Target, Leucine Rich repeats (2 copies) from Rubripirellula lacrimiformis, possibly a single domain of the protein: MNKSQRLRYLASAIEGSGAKANDAYGIDAHESQLADRHVVALAGWADLQFLIANFSRITNFSLPLICEFGRLTDLAIGGTRITDSAIRSAKFPDSITHLSLSDIPLTESSVENIR

Starting antibody Fv, with VH and VL each numbered sequentially: VH: QVQLKQSDAELVKPGASVKISCKASGYTFTNYFMHWVKQKPEQGLDWIGYIDPADGTIKYNEKFKDKVTLTADKSSSTASMHLNSLTSEDSAVYFCKRDSSANDYWGQGTTLTVSS VL: DILMTQSHKFMSTSVGDRVSITCKASQDVSNLLAWYQQKPGRSPKVLIYSASRRHTGVPDRFTGSGSGTDFTLTISNVQSEDLTDYFCQQYNSLPYTFGVGTKLELK

Folding the sequences together gives this model.
Amino acid sequence: MNKSQRLRYLASAIEGSGAKANDAYGIDAHESQLADRHVVALAGWADLQFLIANFSRITNFSLPLICEFGRLTDLAIGGTRITDSAIRSAKFPDSITHLSLSDIPLTESSVENIR
Amino acid sequence: QVQLKQSDAELVKPGASVKISCKASGYTFTNYFMHWVKQKPEQGLDWIGYIDPADGTIKYNEKFKDKVTLTADKSSSTASMHLNSLTSEDSAVYFCKRDSSANDYWGQGTTLTVSS
Amino acid sequence: DILMTQSHKFMSTSVGDRVSITCKASQDVSNLLAWYQQKPGRSPKVLIYSASRRHTGVPDRFTGSGSGTDFTLTISNVQSEDLTDYFCQQYNSLPYTFGVGTKLELK
Repeated sequence: MNKSQRLRYLASAIEGSGAKANDAYGIDAHESQLADRHVVALAGWADLQFLIANFSRITNFSLPLICEFGRLTDLAIGGTRITDSAIRSAKFPDSITHLSLSDIPLTESSVENIR
Repeated sequence: QVQLKQSDAELVKPGASVKISCKASGYTFTNYFMHWVKQKPEQGLDWIGYIDPADGTIKYNEKFKDKVTLTADKSSSTASMHLNSLTSEDSAVYFCKRDSSANDYWGQGTTLTVSS
Repeated sequence: DILMTQSHKFMSTSVGDRVSITCKASQDVSNLLAWYQQKPGRSPKVLIYSASRRHTGVPDRFTGSGSGTDFTLTISNVQSEDLTDYFCQQYNSLPYTFGVGTKLELK
């Protein structure tokens, strides 16, 4: 896909959520209505690098799908319906350089898992 | 096209209550949180809280919890902030704003003056 | 509460110069930081979100950098309309908090 086709694909996947595709590689969904169904629509996209979804409507269901984005560098999921139990067992991709889990109560097991 | 139009300036007596409104247009009102921010002259900004118009979820900054009540009316696309038991410390410009990211947009501000 | 510190309340510059405004967070806010411009009597206007991403319509001379606790807004080729107030804000953790601002003045 060229850059224009990638942006159209991303915009279609997040349609109605209030989220924005800011380039061919990033989604800004901060305080949006982004939900699990939008993450499912994104799941076939290997090139996503930037997902800011804190205070959105995503749940534990989305986290494994999000962790399949092998090029993801920036992830924020604080203030969502994702819980400690999902964080504890998550396999975050090695590409992550910025991770925000603000406002999620975490156990020591989860803190150790995200190291 | 996005517009957040706030109610007019208010001059009120100590002990009174006031309601400041913020009418949204040019976007889907329920897609974004509505935030409120206080600015006193020559001072920084204080985040008051937000309301999610989609489901009515509210979060307050603890320092405003007993001062402020936030509401949103989907039918009129209007968010409102009620301030009670006014004192001179409540004199400020109050802003409604959408989001703190790519979708950030601010109302024009409402000046509240509390004087005896 | 996360304290946002802008070390300089005032900064002097000349038109055409390059200036950098700093903001420090008292704890890690990841890249969830915004920069605002506010002209006298006006509402704030976002310049930068996610630490480094320009908001729609913001000129290229505004750049943001940093992550974690240390953030910088750089204005290259300063214009006369840029001589106003700049605030940082973290939106990583509630309550959201703002820096007290830096006023950019003509030297």

All structures and binding effects here were predicted by a model, and experiments might show something different.

The first mutant tried VH serine 100 to asparagine with VL tyrosine 49 to arginine; binding held steady, per the model. VH Ser100 had only grazed target His30, whereas asparagine hydrogen-bonded to the backbone of target Gly18. VL position 49 stayed marginal. Losses elsewhere, including VH Asn103 packing against target Lys20, may have offset the new bond. The starting design remained the reference.

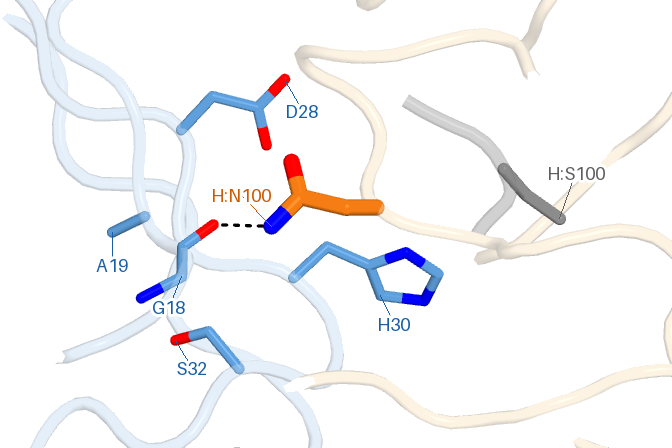
VH serine 100 to asparagine near target Gly18 and His30, with the old side chain overlaid in gray, the new one in orange and target residues in blue. The close-ups each come from a single predicted structure, whose polar contacts are dashed; a bond that most other predictions lack is treated as absent in the text.

What VH aspartate 99 to serine and VH serine 101 to histidine did was boost predicted binding. In CDR-H3, Asp99 had hydrogen-bonded to target His30 but sat close to the like-charged target Glu31. Serine packed against that glutamate and bonded to its backbone, plausibly relieving repulsion. VH His101 bonded to target His30, replacing the old serine's bond to target Asp28. This pair became the reference.

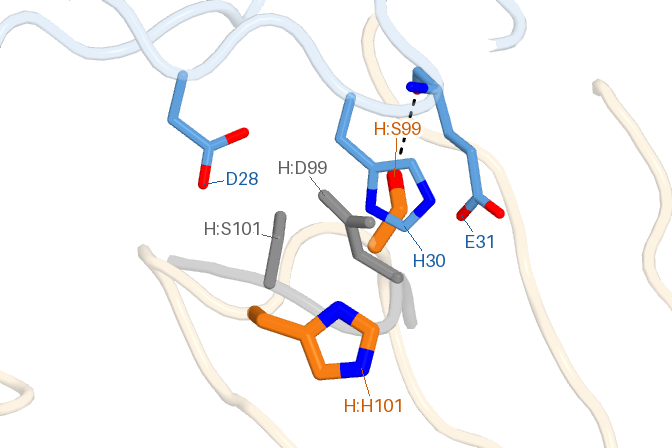
VH aspartate 99 to serine and serine 101 to histidine, with target Asp28, His30 and Glu31.

Our model estimated that VH asparagine 103 to tyrosine did not appreciably change binding. The ring rested against target Lys20, which asparagine had scarcely reached, but VL Tyr91 lost a backbone hydrogen bond to target Asn54. The trade appeared even, and the reference was kept.

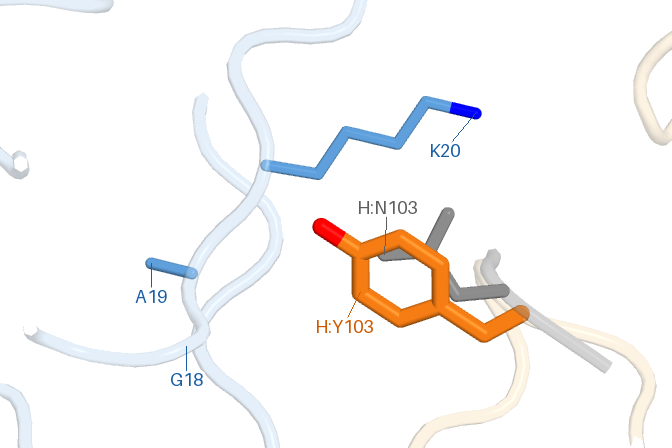
VH asparagine 103 to tyrosine, with target Gly18, Ala19 and Lys20.

Engineered into the reference, VH phenylalanine 33 to arginine preserved predicted binding. This CDR-H1 ring had lain against target Glu31. Arginine instead packed against target Phe55 and bonded to its backbone, but came near target Arg57, where repulsion may have cancelled the gain. It was not adopted.

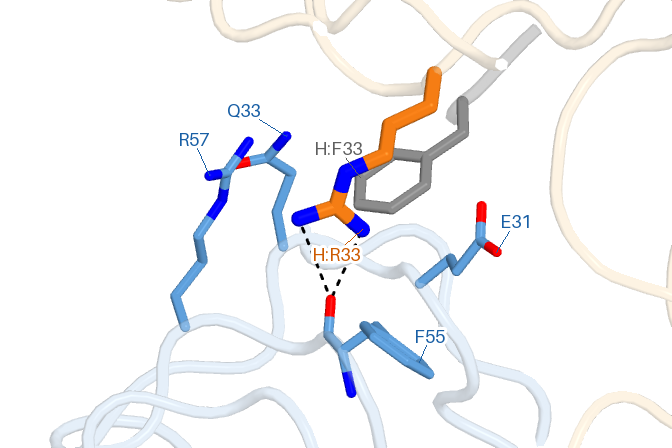
VH phenylalanine 33 to arginine, with target Glu31, Phe55 and Arg57.

The sequence containing VH serine 99 to leucine and VL arginine 53 to valine was predicted to bind far more loosely and was dropped. The model could not place it reliably, so its contacts were unknown. Leucine may have been too bulky for serine's place against target Glu31, and valine could not have kept arginine's salt bridge to target Asp23.

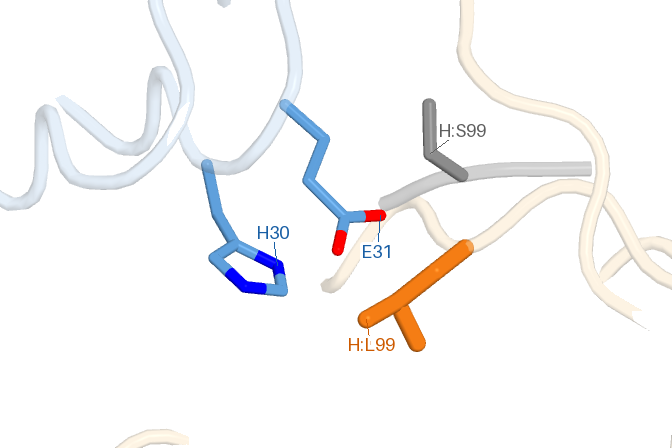
VH serine 99 to leucine, with target His30 and Glu31.

Relative to the reference, VH aspartate 52 to asparagine with VL asparagine 31 to arginine seemed to favor complex formation in the model. In CDR-L1, arginine turned a hydrogen bond with target Asp74 into a salt bridge and lay against target His98. VH position 52 kept its bond to target Gln33 but gave up a salt bridge to target Arg57. The contacts suggested VL Arg31 as the likelier contributor, though neither substitution was tested alone. Both were carried forward.

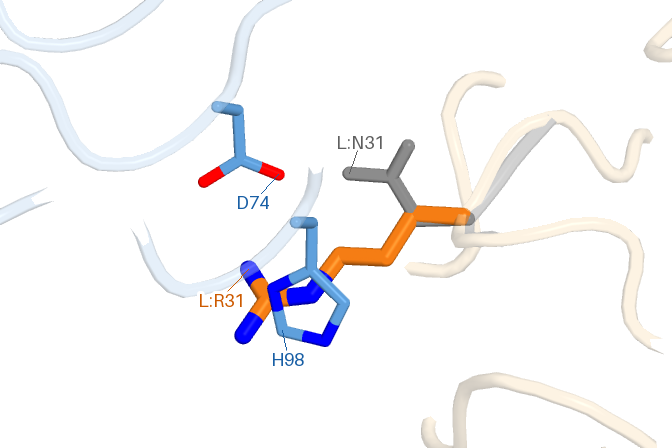
VL asparagine 31 to arginine, with target Asp74 and His98.

The next mutant tried VH tyrosine 32 to leucine; binding rose, per the model. Leucine kept tyrosine's contact with target Gly18 and added target Ser32. Its neighbor VH Asn31 now packed against target Ser17 and Gly18 and made a main-chain hydrogen bond with target Gln33. The smaller side chain probably let CDR-H1 settle closer, outweighing losses that included the salt bridge from VH Asp55 to target Arg57. Leucine joined the reference.

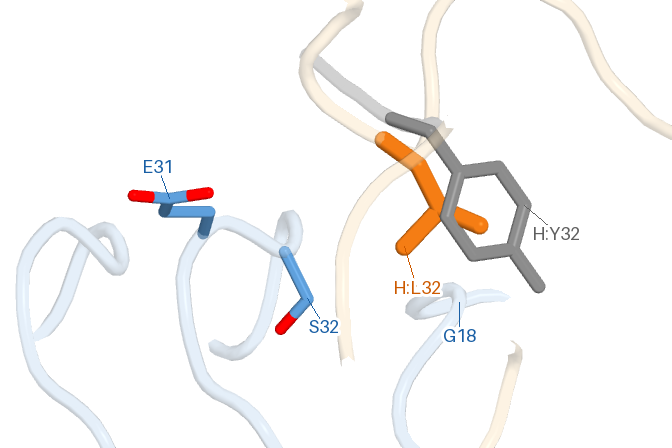
VH tyrosine 32 to leucine, with target Gly18, Glu31 and Ser32.

What VH asparagine 31 to aspartate, VL leucine 32 to isoleucine and VL tyrosine 49 to histidine did together was reduce predicted binding. Asparagine's amide had bonded to the backbone of target Gly16. Aspartate, which cannot donate such a bond, lost it, along with the contacts to target Ser17 and Gln33. The VL positions kept their respective partners, target Ile52 and Asn22, making aspartate the likelier cause. None was retained.

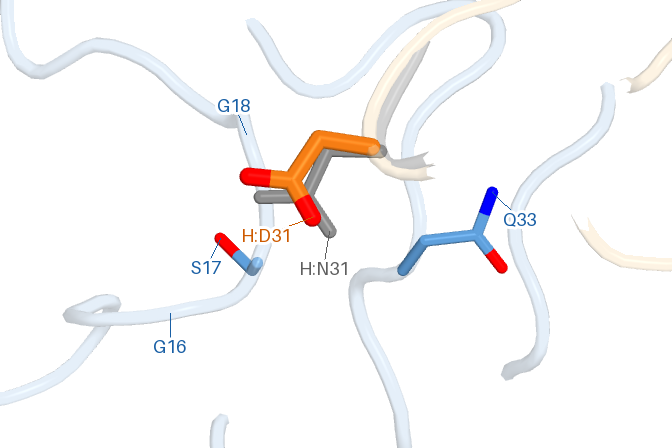
VH asparagine 31 to aspartate, with target Gly16, Ser17, Gly18 and Gln33.

Our model estimated that VH serine 99 to glycine with VL arginine 31 to asparagine diminished binding. Glycine hardly reached target Glu31, where serine had both packed and hydrogen-bonded. The VL reversion reduced the salt bridge with target Asp74 to a hydrogen bond and let go of target His98. Either loss could have mattered, and the reference stood.

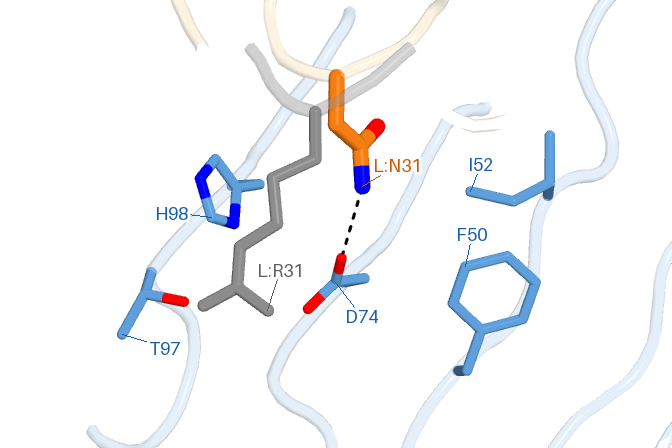
VL arginine 31 to asparagine, with target Asp74 and His98.

Engineered into the reference, VH asparagine 31 to aspartate with VL asparagine 92 to tyrosine loosened predicted binding. Aspartate again kept only its packing against target Gly18. In CDR-L3, tyrosine lay over target Ser100 and Ser102, keeping a backbone bond but losing asparagine's side-chain hydrogen bonds. Both polar sites appeared to suit an amide, and the mutant was set aside.

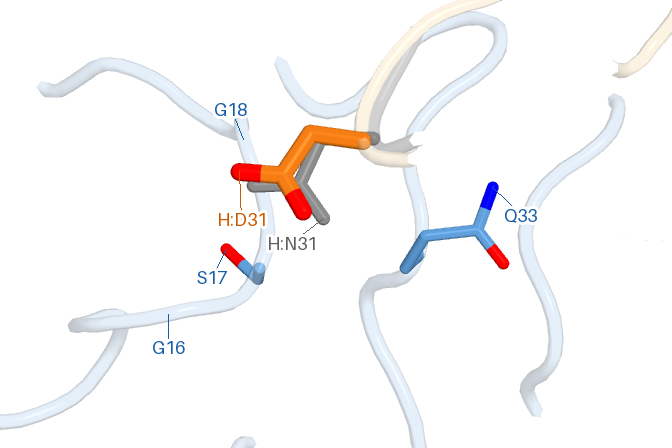
VH asparagine 31 to aspartate, beside target Gly16 to Gly18 and Gln33.

The sequence containing VH tyrosine 50 to aspartate, VH asparagine 52 to histidine and VH serine 99 to tryptophan bound far more loosely in the model and was discarded. No trustworthy arrangement emerged to explain why. VH Tyr50 had only skimmed target Glu31 and Phe55, as VH Asn52 had target Gln33. Tryptophan may have crowded target Glu31, and the new aspartate may have repelled it.

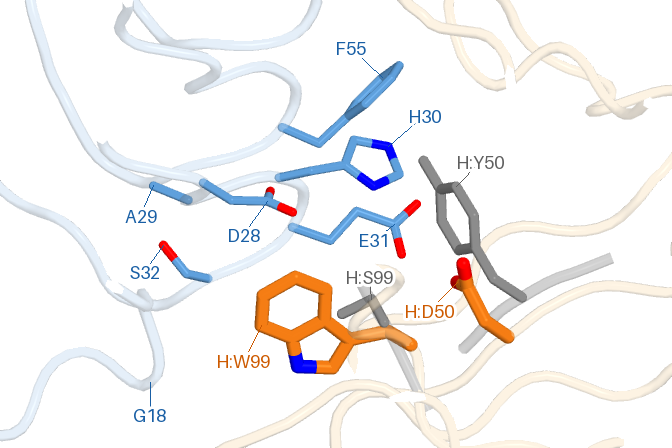
VH serine 99 to tryptophan and tyrosine 50 to aspartate, with target His30, Glu31 and Phe55.

Relative to the reference, VL arginine 31 to asparagine with VL leucine 32 to phenylalanine seemed to disfavor the modelled complex. Phenylalanine extended leucine's packing from target Ile52 to Ala76 and Ser100. However, the salt bridge to target Asp74 disappeared, as did hydrogen bonds from VL Asn92 to target Ser100 and Ser102. Broader packing apparently did not repay those polar losses, and the reference was unchanged.

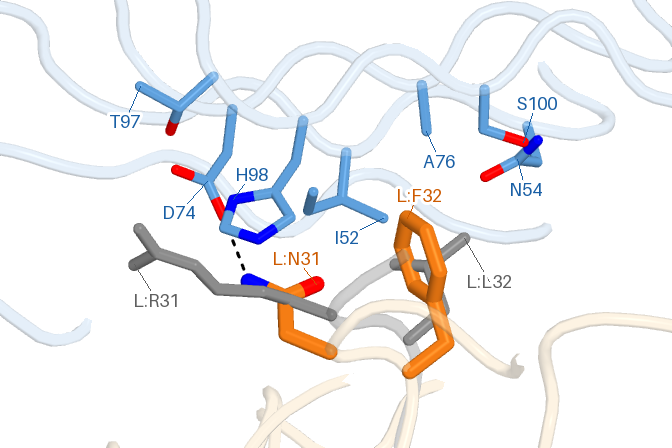
VL arginine 31 to asparagine and leucine 32 to phenylalanine, with target Ile52, Asp74, Ala76 and His98.

Another mutant tried VH asparagine 31 to phenylalanine with VH serine 99 to glycine; binding dropped, per the model. The ring touched target Gly16 and Gly18 but could not reproduce the amide's hydrogen bond, while glycine again left target Glu31 with little contact. VH Leu32 lost its packing against target Ser32, and VH Phe33 its main-chain bond to target Glu31, suggesting a less well seated CDR-H1. Neither substitution was kept.

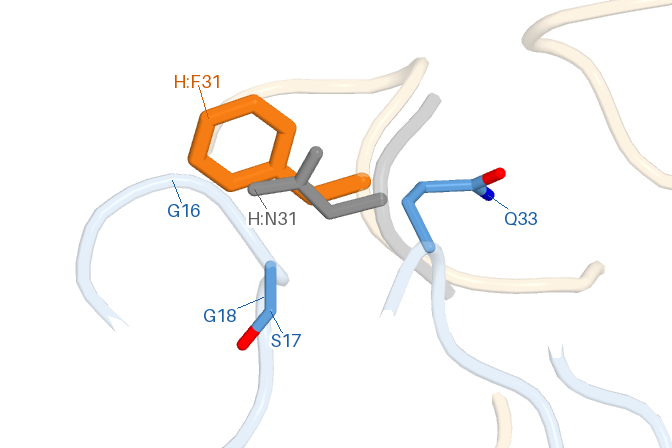
VH asparagine 31 to phenylalanine, with target Gly16, Ser17, Gly18 and Gln33.

What VH alanine 102 to aspartate, VL tyrosine 91 to threonine and VL serine 93 to asparagine did was boost predicted binding. Aspartate kept alanine's contacts with target Lys20 and Asp28 and reached target Asn22; the lysine's positive charge may have tempered repulsion between the acids. Threonine gave up tyrosine's packing against target His30, and VL position 93 remained peripheral. VH Ser99 moved its hydrogen bond from the backbone of target Glu31 to that of His30. These mixed changes singled out no cause, and all three substitutions entered the reference.

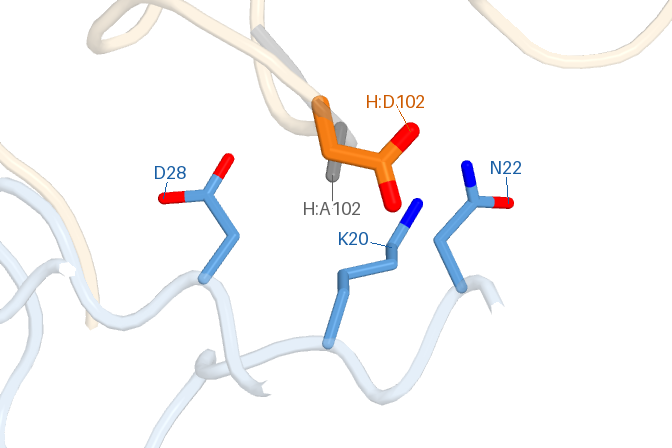
VH alanine 102 to aspartate, with target Lys20, Asn22 and Asp28.

Our model estimated that VH asparagine 52 to proline, VL tyrosine 49 to histidine and VL threonine 91 to glycine diminished binding. All three original residues had made only glancing contact. Histidine still brushed target Asp28, while proline and glycine had no lasting partner. The cost may have been indirect, through altered loop shape, since VL Ser67, Asn92 and Tyr96 lost hydrogen bonds to target His98, Ser102 and His30, respectively. The mutant was not retained.

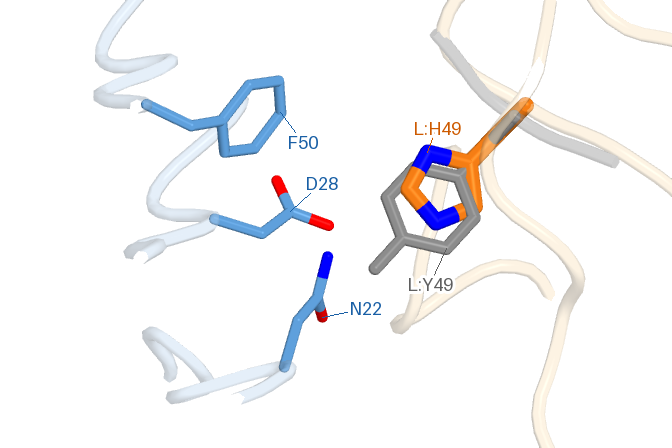
VL tyrosine 49 to histidine, with target Asn22, Asp28 and Phe50.

The best design carried VH Leu32, Asn52, Ser99, His101 and Asp102 with VL Arg31, Thr91 and Asn93. It was predicted to bind far better than the start, through a confidently modelled interface.

Final sequence: VH: QVQLKQSDAELVKPGASVKISCKASGYTFTNLFMHWVKQKPEQGLDWIGYINPADGTIKYNEKFKDKVTLTADKSSSTASMHLNSLTSEDSAVYFCKRSSHDNDYWGQGTTLTVSS VL: DILMTQSHKFMSTSVGDRVSITCKASQDVSRLLAWYQQKPGRSPKVLIYSASRRHTGVPDRFTGSGSGTDFTLTISNVQSEDLTDYFCQQTNNLPYTFGVGTKLELK

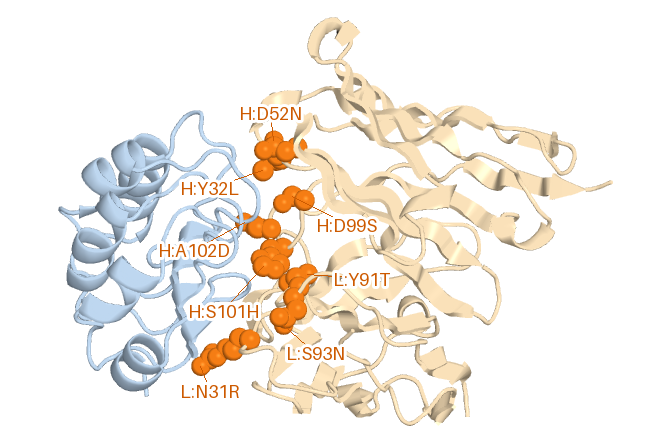
The final complex, with the target in pale blue, the binder in pale orange and side chains that differ from the start as orange spheres.

On VH, the predictions favored an amide at position 31 for the backbone of target Gly16, and leucine over tyrosine at 32, the only gain traced to a single substitution. Position 99, beside target His30 and Glu31, did best with small, neutral, polar serine. VH Phe33 and His35 also held target Glu31, while VH His101, Asp102 and Asn103 covered the patch around target Lys20 and Asp28.

On VL, they favored positive side chains facing target acids, with Arg31 at target Asp74 and Arg53 retained at target Asp23. VL Leu32 and Leu94 supplied hydrophobic packing against target Ile52 and Phe55. Hydrogen bonds ran from VL Asn92 to target Ser100 and Ser102, and from VL Tyr96 to target His30 and Glu31.

The predictions disfavored bulk, glycine or an acid at VH 99, aspartate or phenylalanine at VH 31, asparagine at VL 31, and aromatic rings at VL 32 or 92, although each was inferred from combined substitutions. Overall, the modelled target preferred side chains that preserved its backbone and serine hydrogen bonds over larger ones that offered only more packing.